# Substitutions in a minibinder against a TetR family regulator

The target is a transcriptional regulator of the TetR family.

Target sequence: MGRPRTFDIDAAVDRAMELFWRQGFEATSTEDLVGGLGIARGSLYKAFGSKEQLYALALRRYCQRHAVGLIEVLDRAEQVRPAIRAVLLELVEADLADPELGCLLVNAATERSAHPDTVQQVSRTMGQIESALAGALERARVRGEIAADKKPQELAQFLTTFLQGLRVMGKARADRAFLDNAVEVALGALD

Starting binder sequence: MSEELRALLREFRRLFALFRQFLRQAAAPDSTLTPRDVREDTAFYLRRLERLYRRIVRAAERE

Predicted starting complex, target first:
Amino acid sequence: MGRPRTFDIDAAVDRAMELFWRQGFEATSTEDLVGGLGIARGSLYKAFGSKEQLYALALRRYCQRHAVGLIEVLDRAEQVRPAIRAVLLELVEADLADPELGCLLVNAATERSAHPDTVQQVSRTMGQIESALAGALERARVRGEIAADKKPQELAQFLTTFLQGLRVMGKARADRAFLDNAVEVALGALD
Amino acid sequence: MSEELRALLREFRRLFALFRQFLRQAAAPDSTLTPRDVREDTAFYLRRLERLYRRIVRAAERE
Repeated sequence: MGRPRTFDIDAAVDRAMELFWRQGFEATSTEDLVGGLGIARGSLYKAFGSKEQLYALALRRYCQRHAVGLIEVLDRAEQVRPAIRAVLLELVEADLADPELGCLLVNAATERSAHPDTVQQVSRTMGQIESALAGALERARVRGEIAADKKPQELAQFLTTFLQGLRVMGKARADRAFLDNAVEVALGALD
Repeated sequence: MSEELRALLREFRRLFALFRQFLRQAAAPDSTLTPRDVREDTAFYLRRLERLYRRIVRAAERE
């Protein structure tokens, strides 16, 4: 029988996600986590095991909060161009609102490319996004929304790649006009 | 079989393959996925597969 927890595990993971998202894995010390989560060091290790294990949970939480909604927009799409525009512009708005953050998936992939668990989580989430794009594009092609000679899997690969570059440029403080222009040019691939 | 139904079946197979891969990864001895992660991802895959199944049924009824 486990004893009652003295703190909220899910809230702690949410706080850790925000710290890692803003500071990165390496720059976030155990002391930062203790202070930011407001729990004792022993409780941190008892609940999560290690900084690396907590980072994996935080990255998973990021995907749940920020990737699931985008995938669902694409899965439900009855018109693919407005749906892809909405997904990309939502990311533009997020980056303009707080450019320090960017995309935790991109940050994780670049910072922790030598760490298989991190790479696997990034790859899994990217595969889900790519699959949703390919499905929406395939359905659009069947109903004549995009030309029969378009290749949905190739477009999905391009848009998945483009989406990450868009997030990097938002983090790099590209302005709204820059980001909006890039989105419109990318949507031109559907023409 | 219509092109609509064929395309939906391809989409279903692709998504189902991703789901199977996830389940194998979740069952692996070195998995870092928590029980919560497994439950939430499984539910998410099932919601997506169910939506697609409904599209398939509608397309099949038009045959």

All structures and changes in binding described here are computed predictions, not measurements.

## R51E

Arg51, in the binder's second helix, rests against target Asp75 and Arg76, close to the latter's positive charge. What does reversing its own charge do?

Prediction: The mutant ranks far worse than the start, which remains the incumbent. No reliable binding pose emerges. Glutamate might suit Arg76, but repulsion from Asp75 probably outweighs that benefit.

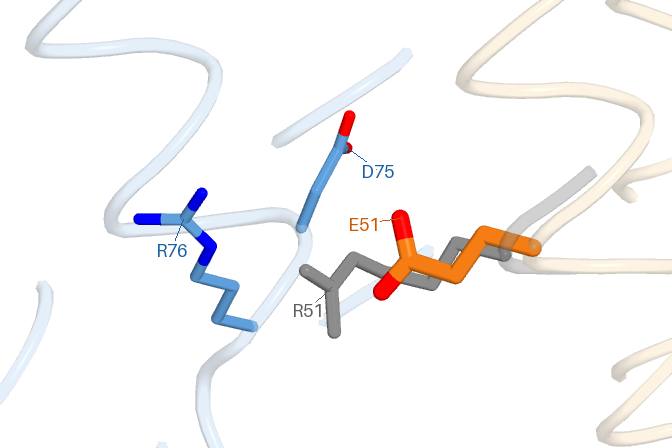
R51E beside target Asp75 and Arg76, overlaid on the earlier pose, with the old side chain gray, the new one orange and target residues blue. Dashes in these pictures mark polar contacts in a single prediction; the discussion ignores those that don't recur across predictions.

## E61R

Binder Glu61, near the end of the second helix, has no stable contact with the target. Does arginine here matter?

Prediction: The substitution is expected to hurt and is dropped. The binder can no longer be placed with confidence. Direct contacts do not explain this, though added positive charge may be unwelcome at an arginine-rich site.

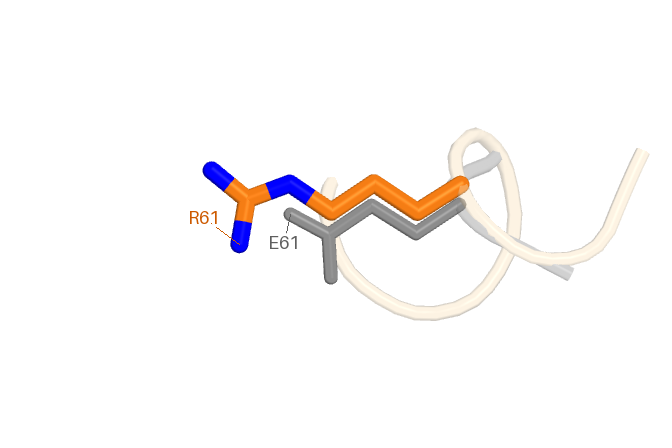
E61R, with no target residue near enough to show.

## R54E

Arg54, on the same binder helix, also lacks a steady partner on the target. How does glutamate fare in its place?

Prediction: The modelled interface improves, and this mutant becomes the incumbent. Glu54 makes no lasting contact either, and binder Tyr45 loses its hydrogen bond to target Gln128. The gain may therefore come from a more negative overall charge, consistent with E61R.

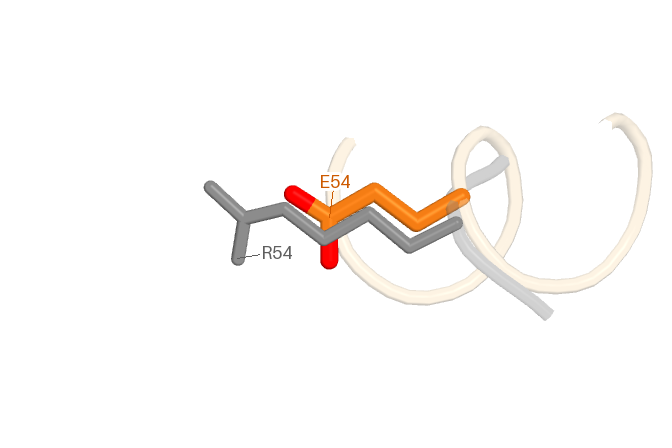
R54E, with no target residue in close range.

## L18I

Leu18, in the binder's first helix, lies against target Gln128. What follows from substituting its isomer, isoleucine?

Prediction: The ranking hardly moves, so Leu18 stays. Ile18 only grazes Gln128, while binder Tyr45 regains its hydrogen bond to that residue and binder Arg36 switches its salt bridge from target Asp10 to Asp14. These small shifts may cancel.

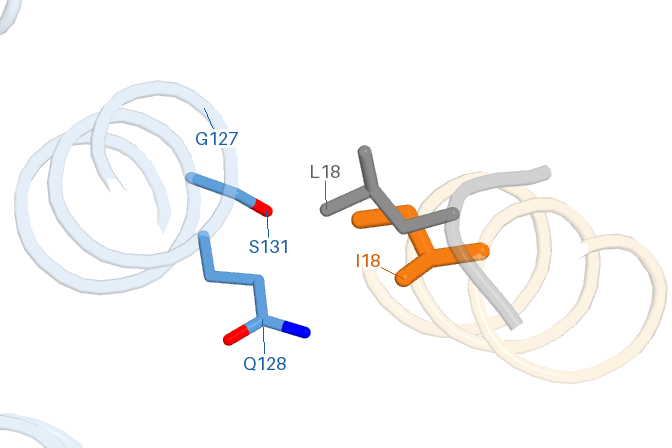
L18I with target Gly127, Gln128 and Ser131.

## D41S

Binder Asp41, in the second helix, only brushes target Arg60 and Gln64. What happens with the smaller, uncharged serine?

Prediction: The modelled interface deteriorates sharply, and the incumbent stands. The mutant has no dependable pose. Such light contacts do not account for the loss, but serine may be too short to reach polar partners across the interface.

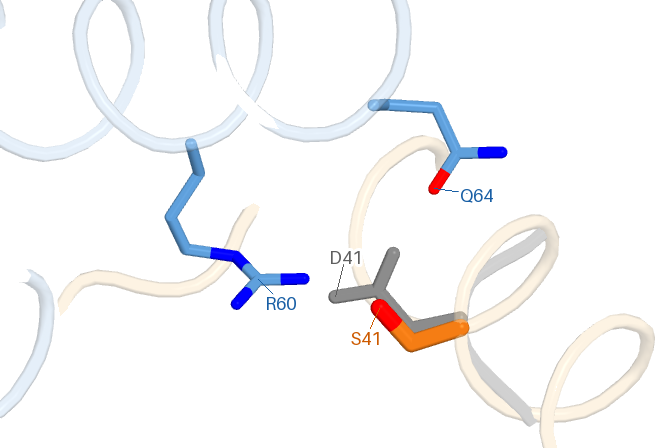
D41S overlaid on the earlier pose, near target Arg60 and Gln64.

## E4I

Binder Glu4, early in the first helix, leans on target Val142. How does a hydrophobic isoleucine compare?

Prediction: It ranks about the same and is not kept. Ile4 still meets Val142, joined by binder Glu3, while binder Arg51 loses its packing against target Asp75 and Arg76. This peripheral position may be too exposed to reward extra hydrophobicity.

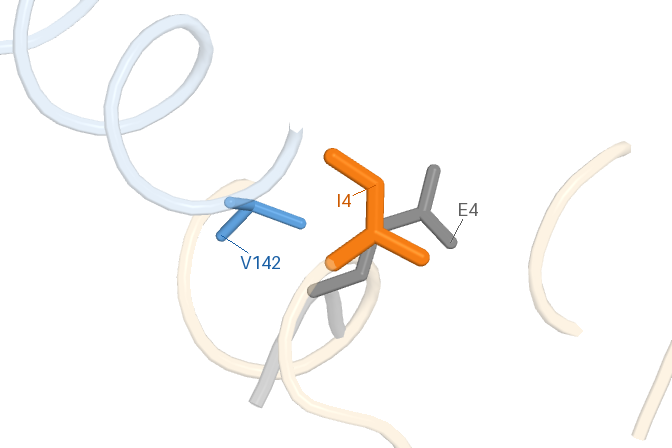
E4I next to target Val142.

## D41Q/R55D

Binder Asp41 lightly contacts target Arg60 and Gln64. Farther along the helix, binder Arg55 hydrogen-bonds to the backbone of target Asp75 and sits against the like-charged Arg139. What is the effect of changing both?

Prediction: The pair is expected to make little difference, leaving the incumbent in place. Gln41 hydrogen-bonds to target Gln128, whereas Asp55 has no steady contact. A gain at one position could offset a loss at the other. Glutamine's longer reach may explain why it is tolerated here when serine was not.

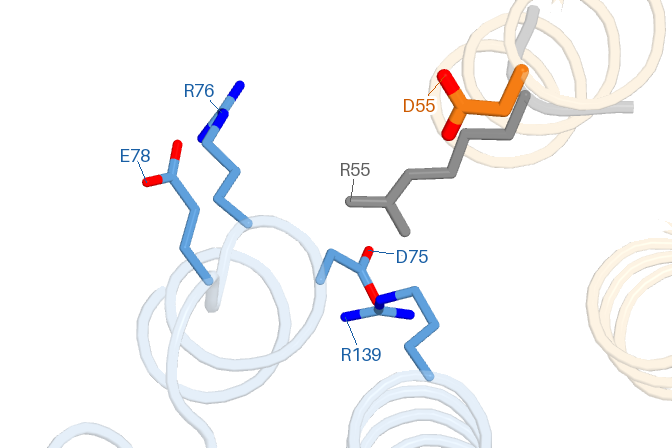
R55D with target Asp75, Arg76, Glu78 and Arg139.

## E4Q/R48K

Binder Glu4 touches target Val142. Binder Arg48, in the second helix, lies against target Ile71, forms a salt bridge with Asp75 and hydrogen-bonds to Gln128. How do two conservative substitutions rank?

Prediction: Far worse than the incumbent, so both are discarded. No convincing pose is found. Lysine may be unable to reproduce the several interactions of arginine's broad guanidinium group. The tolerance of E4I also points toward R48K, but neither substitution is tested alone.

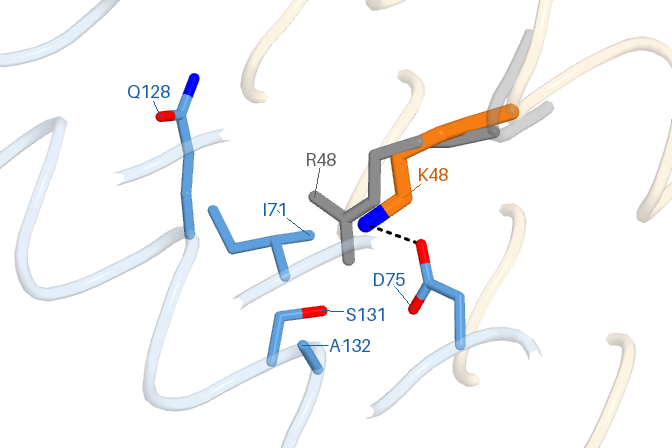
R48K among target Ile71, Asp75, Gln128, Ser131 and Ala132.

## L15V

Binder Leu15, in the first helix, makes marginal contact with target Ser131. What does shortening it to valine do?

Prediction: L15V is expected to help and joins R54E in the incumbent. Val15 has no steady target contact, but binder Asp41 now packs against target Gln64, and binder Tyr45 trades packing on target Gln128 for a hydrogen bond. The smaller residue may let the helices settle differently.

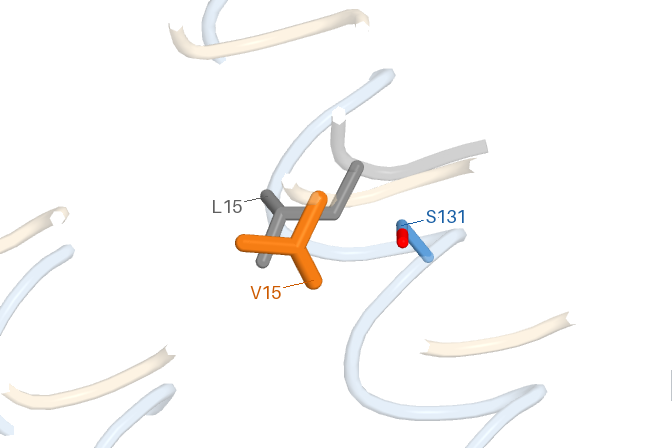
L15V near target Ser131.

## Y45S

Binder Tyr45, in the second helix, now hydrogen-bonds to target Gln128. What happens when serine keeps a hydroxyl but removes the ring?

Prediction: The mutant ranks better and takes over as incumbent. Ser45 only skims target Arg124, yet that arginine gains a hydrogen bond to the backbone of binder Leu18 and packing from binder Phe22. Although some salt bridges are lost elsewhere, removing the ring plausibly makes room for the first helix to engage.

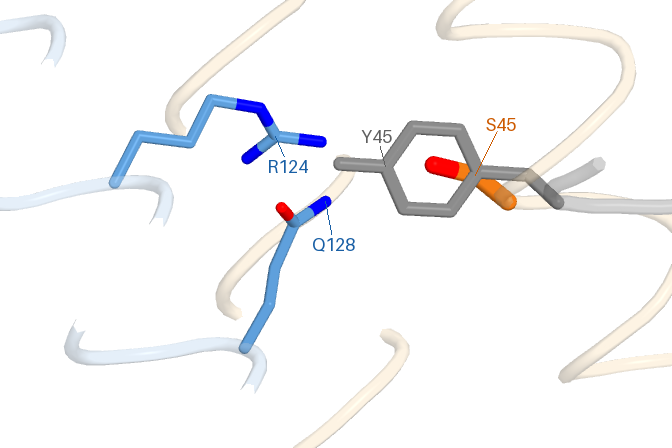
Y45S with target Arg124 and Gln128.

## E11D/L18Q

In the binder's first helix, Glu11 rests on target Gly135 and forms a salt bridge with Arg139. Binder Leu18 covers target Gly127 and Gln128, its backbone bonded to Arg124. How do a shorter acid and a polar amide fare?

Prediction: The modelled interface deteriorates greatly, and neither is kept. Asp11 scarcely reaches Gly135 or Arg139, losing the salt bridge. Gln18 bonds to the Gly127 backbone but loses the link to Arg124. Both reduced reach and added polarity could contribute.

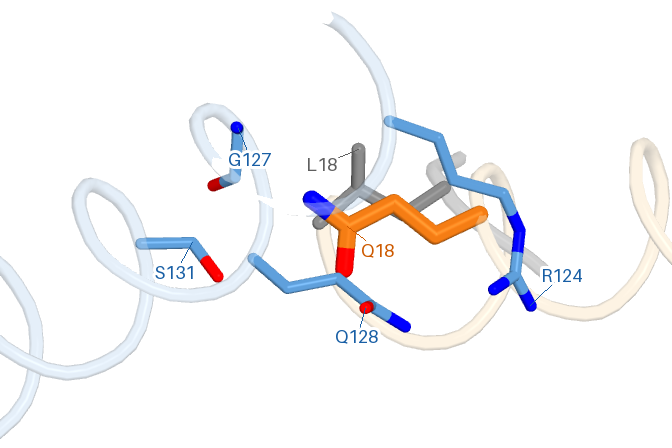
L18Q, from E11D/L18Q, with target Arg124, Gly127, Gln128 and Ser131.

## Q25E

Binder Gln25, late in the first helix, touches and hydrogen-bonds to target Gln120. What does a negative charge of similar shape do?

Prediction: It is expected to hurt, so Gln25 remains. Glu25 forms salt bridges with target Arg60 and Arg124, but Arg60 loses its bond to the backbone of binder Thr32, and Arg124 its links to binder Leu18 and Phe22. The acid may draw both arginines away from more useful partners.

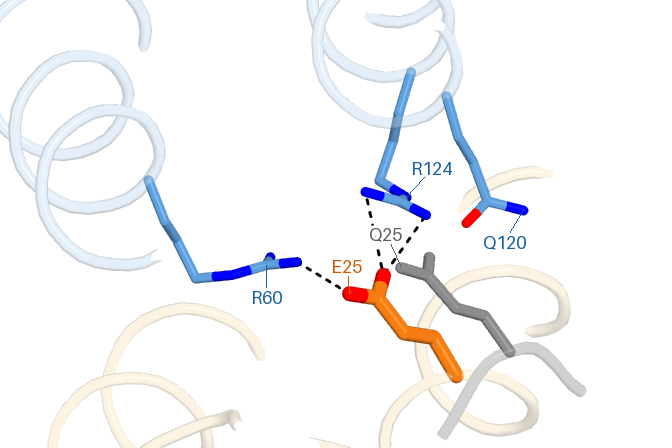
Q25E with target Arg60, Gln120 and Arg124.

## A7F/R55T

Binder Ala7, in the first helix, just reaches target Glu138 and Val142. Binder Arg55 bonds to the backbone of target Asp75 and lies against Arg139. What comes of enlarging one and shrinking the other?

Prediction: The mutant ranks much worse and is set aside. Phe7 contacts target Ala134, Glu138, Pro152 and Gln153, while Thr55 finds no steady partner. The pose shifts, and binder Arg10 loses its salt bridge to Glu138. The ring may displace the binder, perhaps aided by the loss of Arg55.

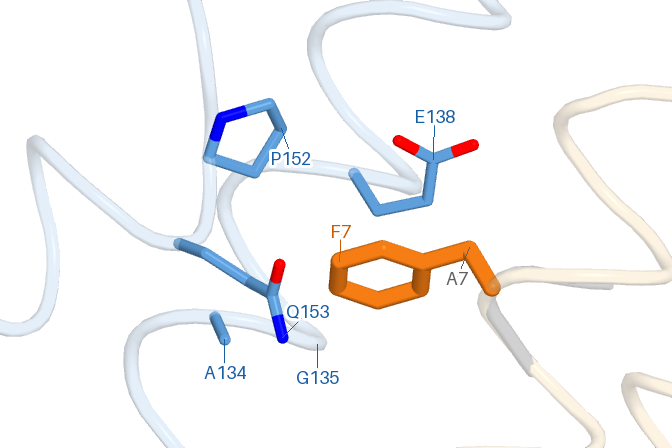
A7F near target Ala134, Glu138, Pro152 and Gln153, with the old binder overlaid on the new pose.

## F44L/L52I

In the binder's second helix, Phe44 spans target Val68, Ile71 and Glu72, while binder Leu52 has no regular target contact. How does this pair of hydrophobic substitutions compare?

Prediction: The modelled interface improves, and both enter the incumbent. Leu44 keeps Val68 and Ile71 but leaves Glu72, and binder Arg48 and Arg51 gain packing against target Asp75. Leucine may fit the small nonpolar patch better, though Ile52 could contribute from within the binder.

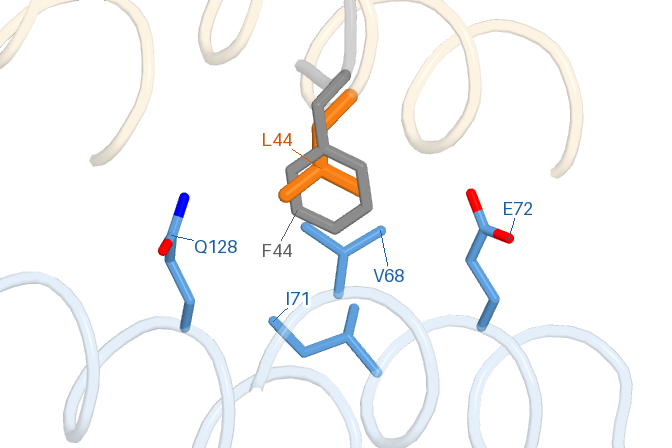
F44L with target Val68, Ile71, Glu72 and Gln128.

## L23E

Binder Leu23, in the first helix, makes no consistent contact with the target. Does an acid here change anything?

Prediction: The ranking is essentially unchanged, and Leu23 is retained. Glu23 also lacks a partner, although binder Arg14 gains contact with target Ser131. Extra negative charge apparently does not help everywhere.

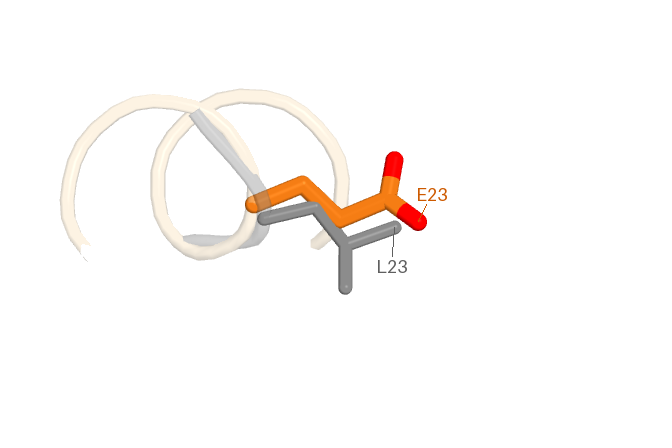
L23E, with no target residue close enough to draw.

## E40L

Binder Glu40, in the second helix, sits against target Gln64. What does leucine do there?

Prediction: The mutant ranks level with the incumbent and is not adopted. Leu40 makes the same contact, suggesting that it depends little on charge.

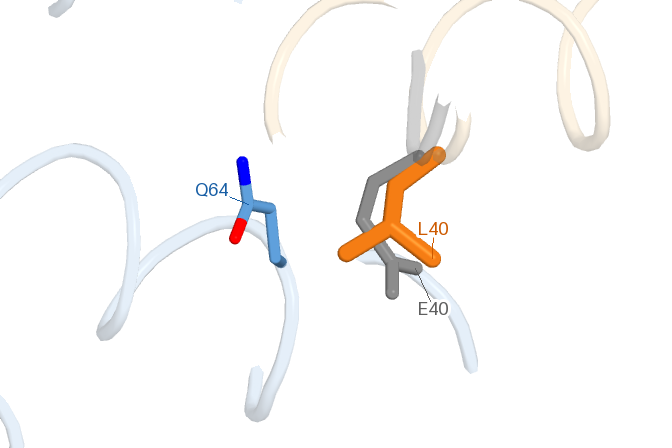
E40L beside target Gln64.

## L18Q/D37W

Binder Leu18 touches target Gln128 and bonds through its backbone to Arg124. Binder Asp37, early in the second helix, forms a salt bridge with target Arg60 and a hydrogen bond with Gln64. How do glutamine and tryptophan fare together?

Prediction: They are expected to hurt, so the incumbent holds. Gln18 adds hydrogen bonds to target Ser131 and the Gly127 backbone. Trp37 lies against target Arg60 and Gln121, without aspartate's polar links. Losing those links or partly burying an amide may be costly, but the effects cannot be separated.

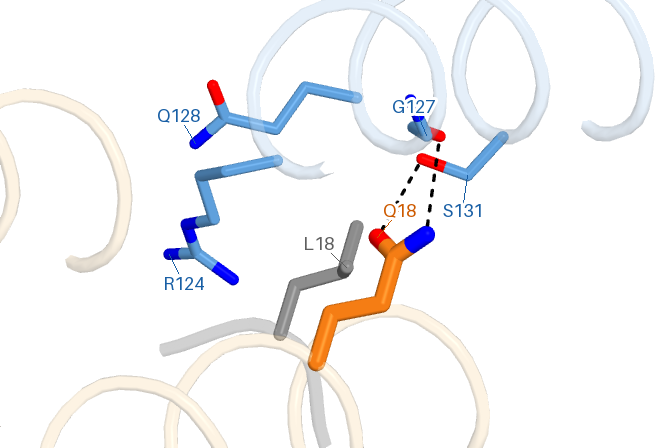
L18Q, from L18Q/D37W, with target Arg124, Gly127, Gln128 and Ser131.

## What this target wants from a binder

The best design carries L15V/F44L/Y45S/L52I/R54E. It ranks far better than the start, and its interface is predicted with confidence.

Final sequence: MSEELRALLREFRRVFALFRQFLRQAAAPDSTLTPRDVREDTALSLRRLERIYERIVRAAERE

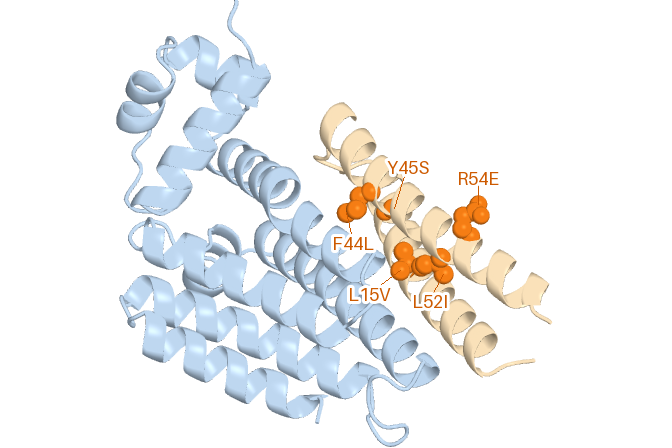
The final complex, with the target pale blue, the binder pale orange and side chains that differ from the start as orange spheres.

The predictions favor charges matched to each part of the target. Binder Arg47, Arg48 and Arg51 meet the acidic patch of target Glu72 and Asp75, while binder Asp37 and Asp41 pair with target Arg60 and Arg124. On the binder's first helix, Arg10 and Arg14 engage target Glu138, and binder Glu11 reaches target Arg139.

Between these charges, they favor modest side chains on the binder: valine at 15, serine at 45, leucine at 18 and neutral glutamine at 25. Leu44, tested only alongside Ile52, covers target Val68 and Ile71. Glutamate is preferred to arginine at binder positions 54 and 61, while 4, 23 and 40 each tolerate a quite different residue.

The predictions argue against an acid at binder position 25 or 51 and serine at 41. Shortening Glu11, replacing Arg48, placing glutamine at 18 or adding bulk at 7 or 37 also looks risky, though that evidence comes only from paired substitutions. A new salt bridge or hydrogen bond should be weighed against the contacts it displaces.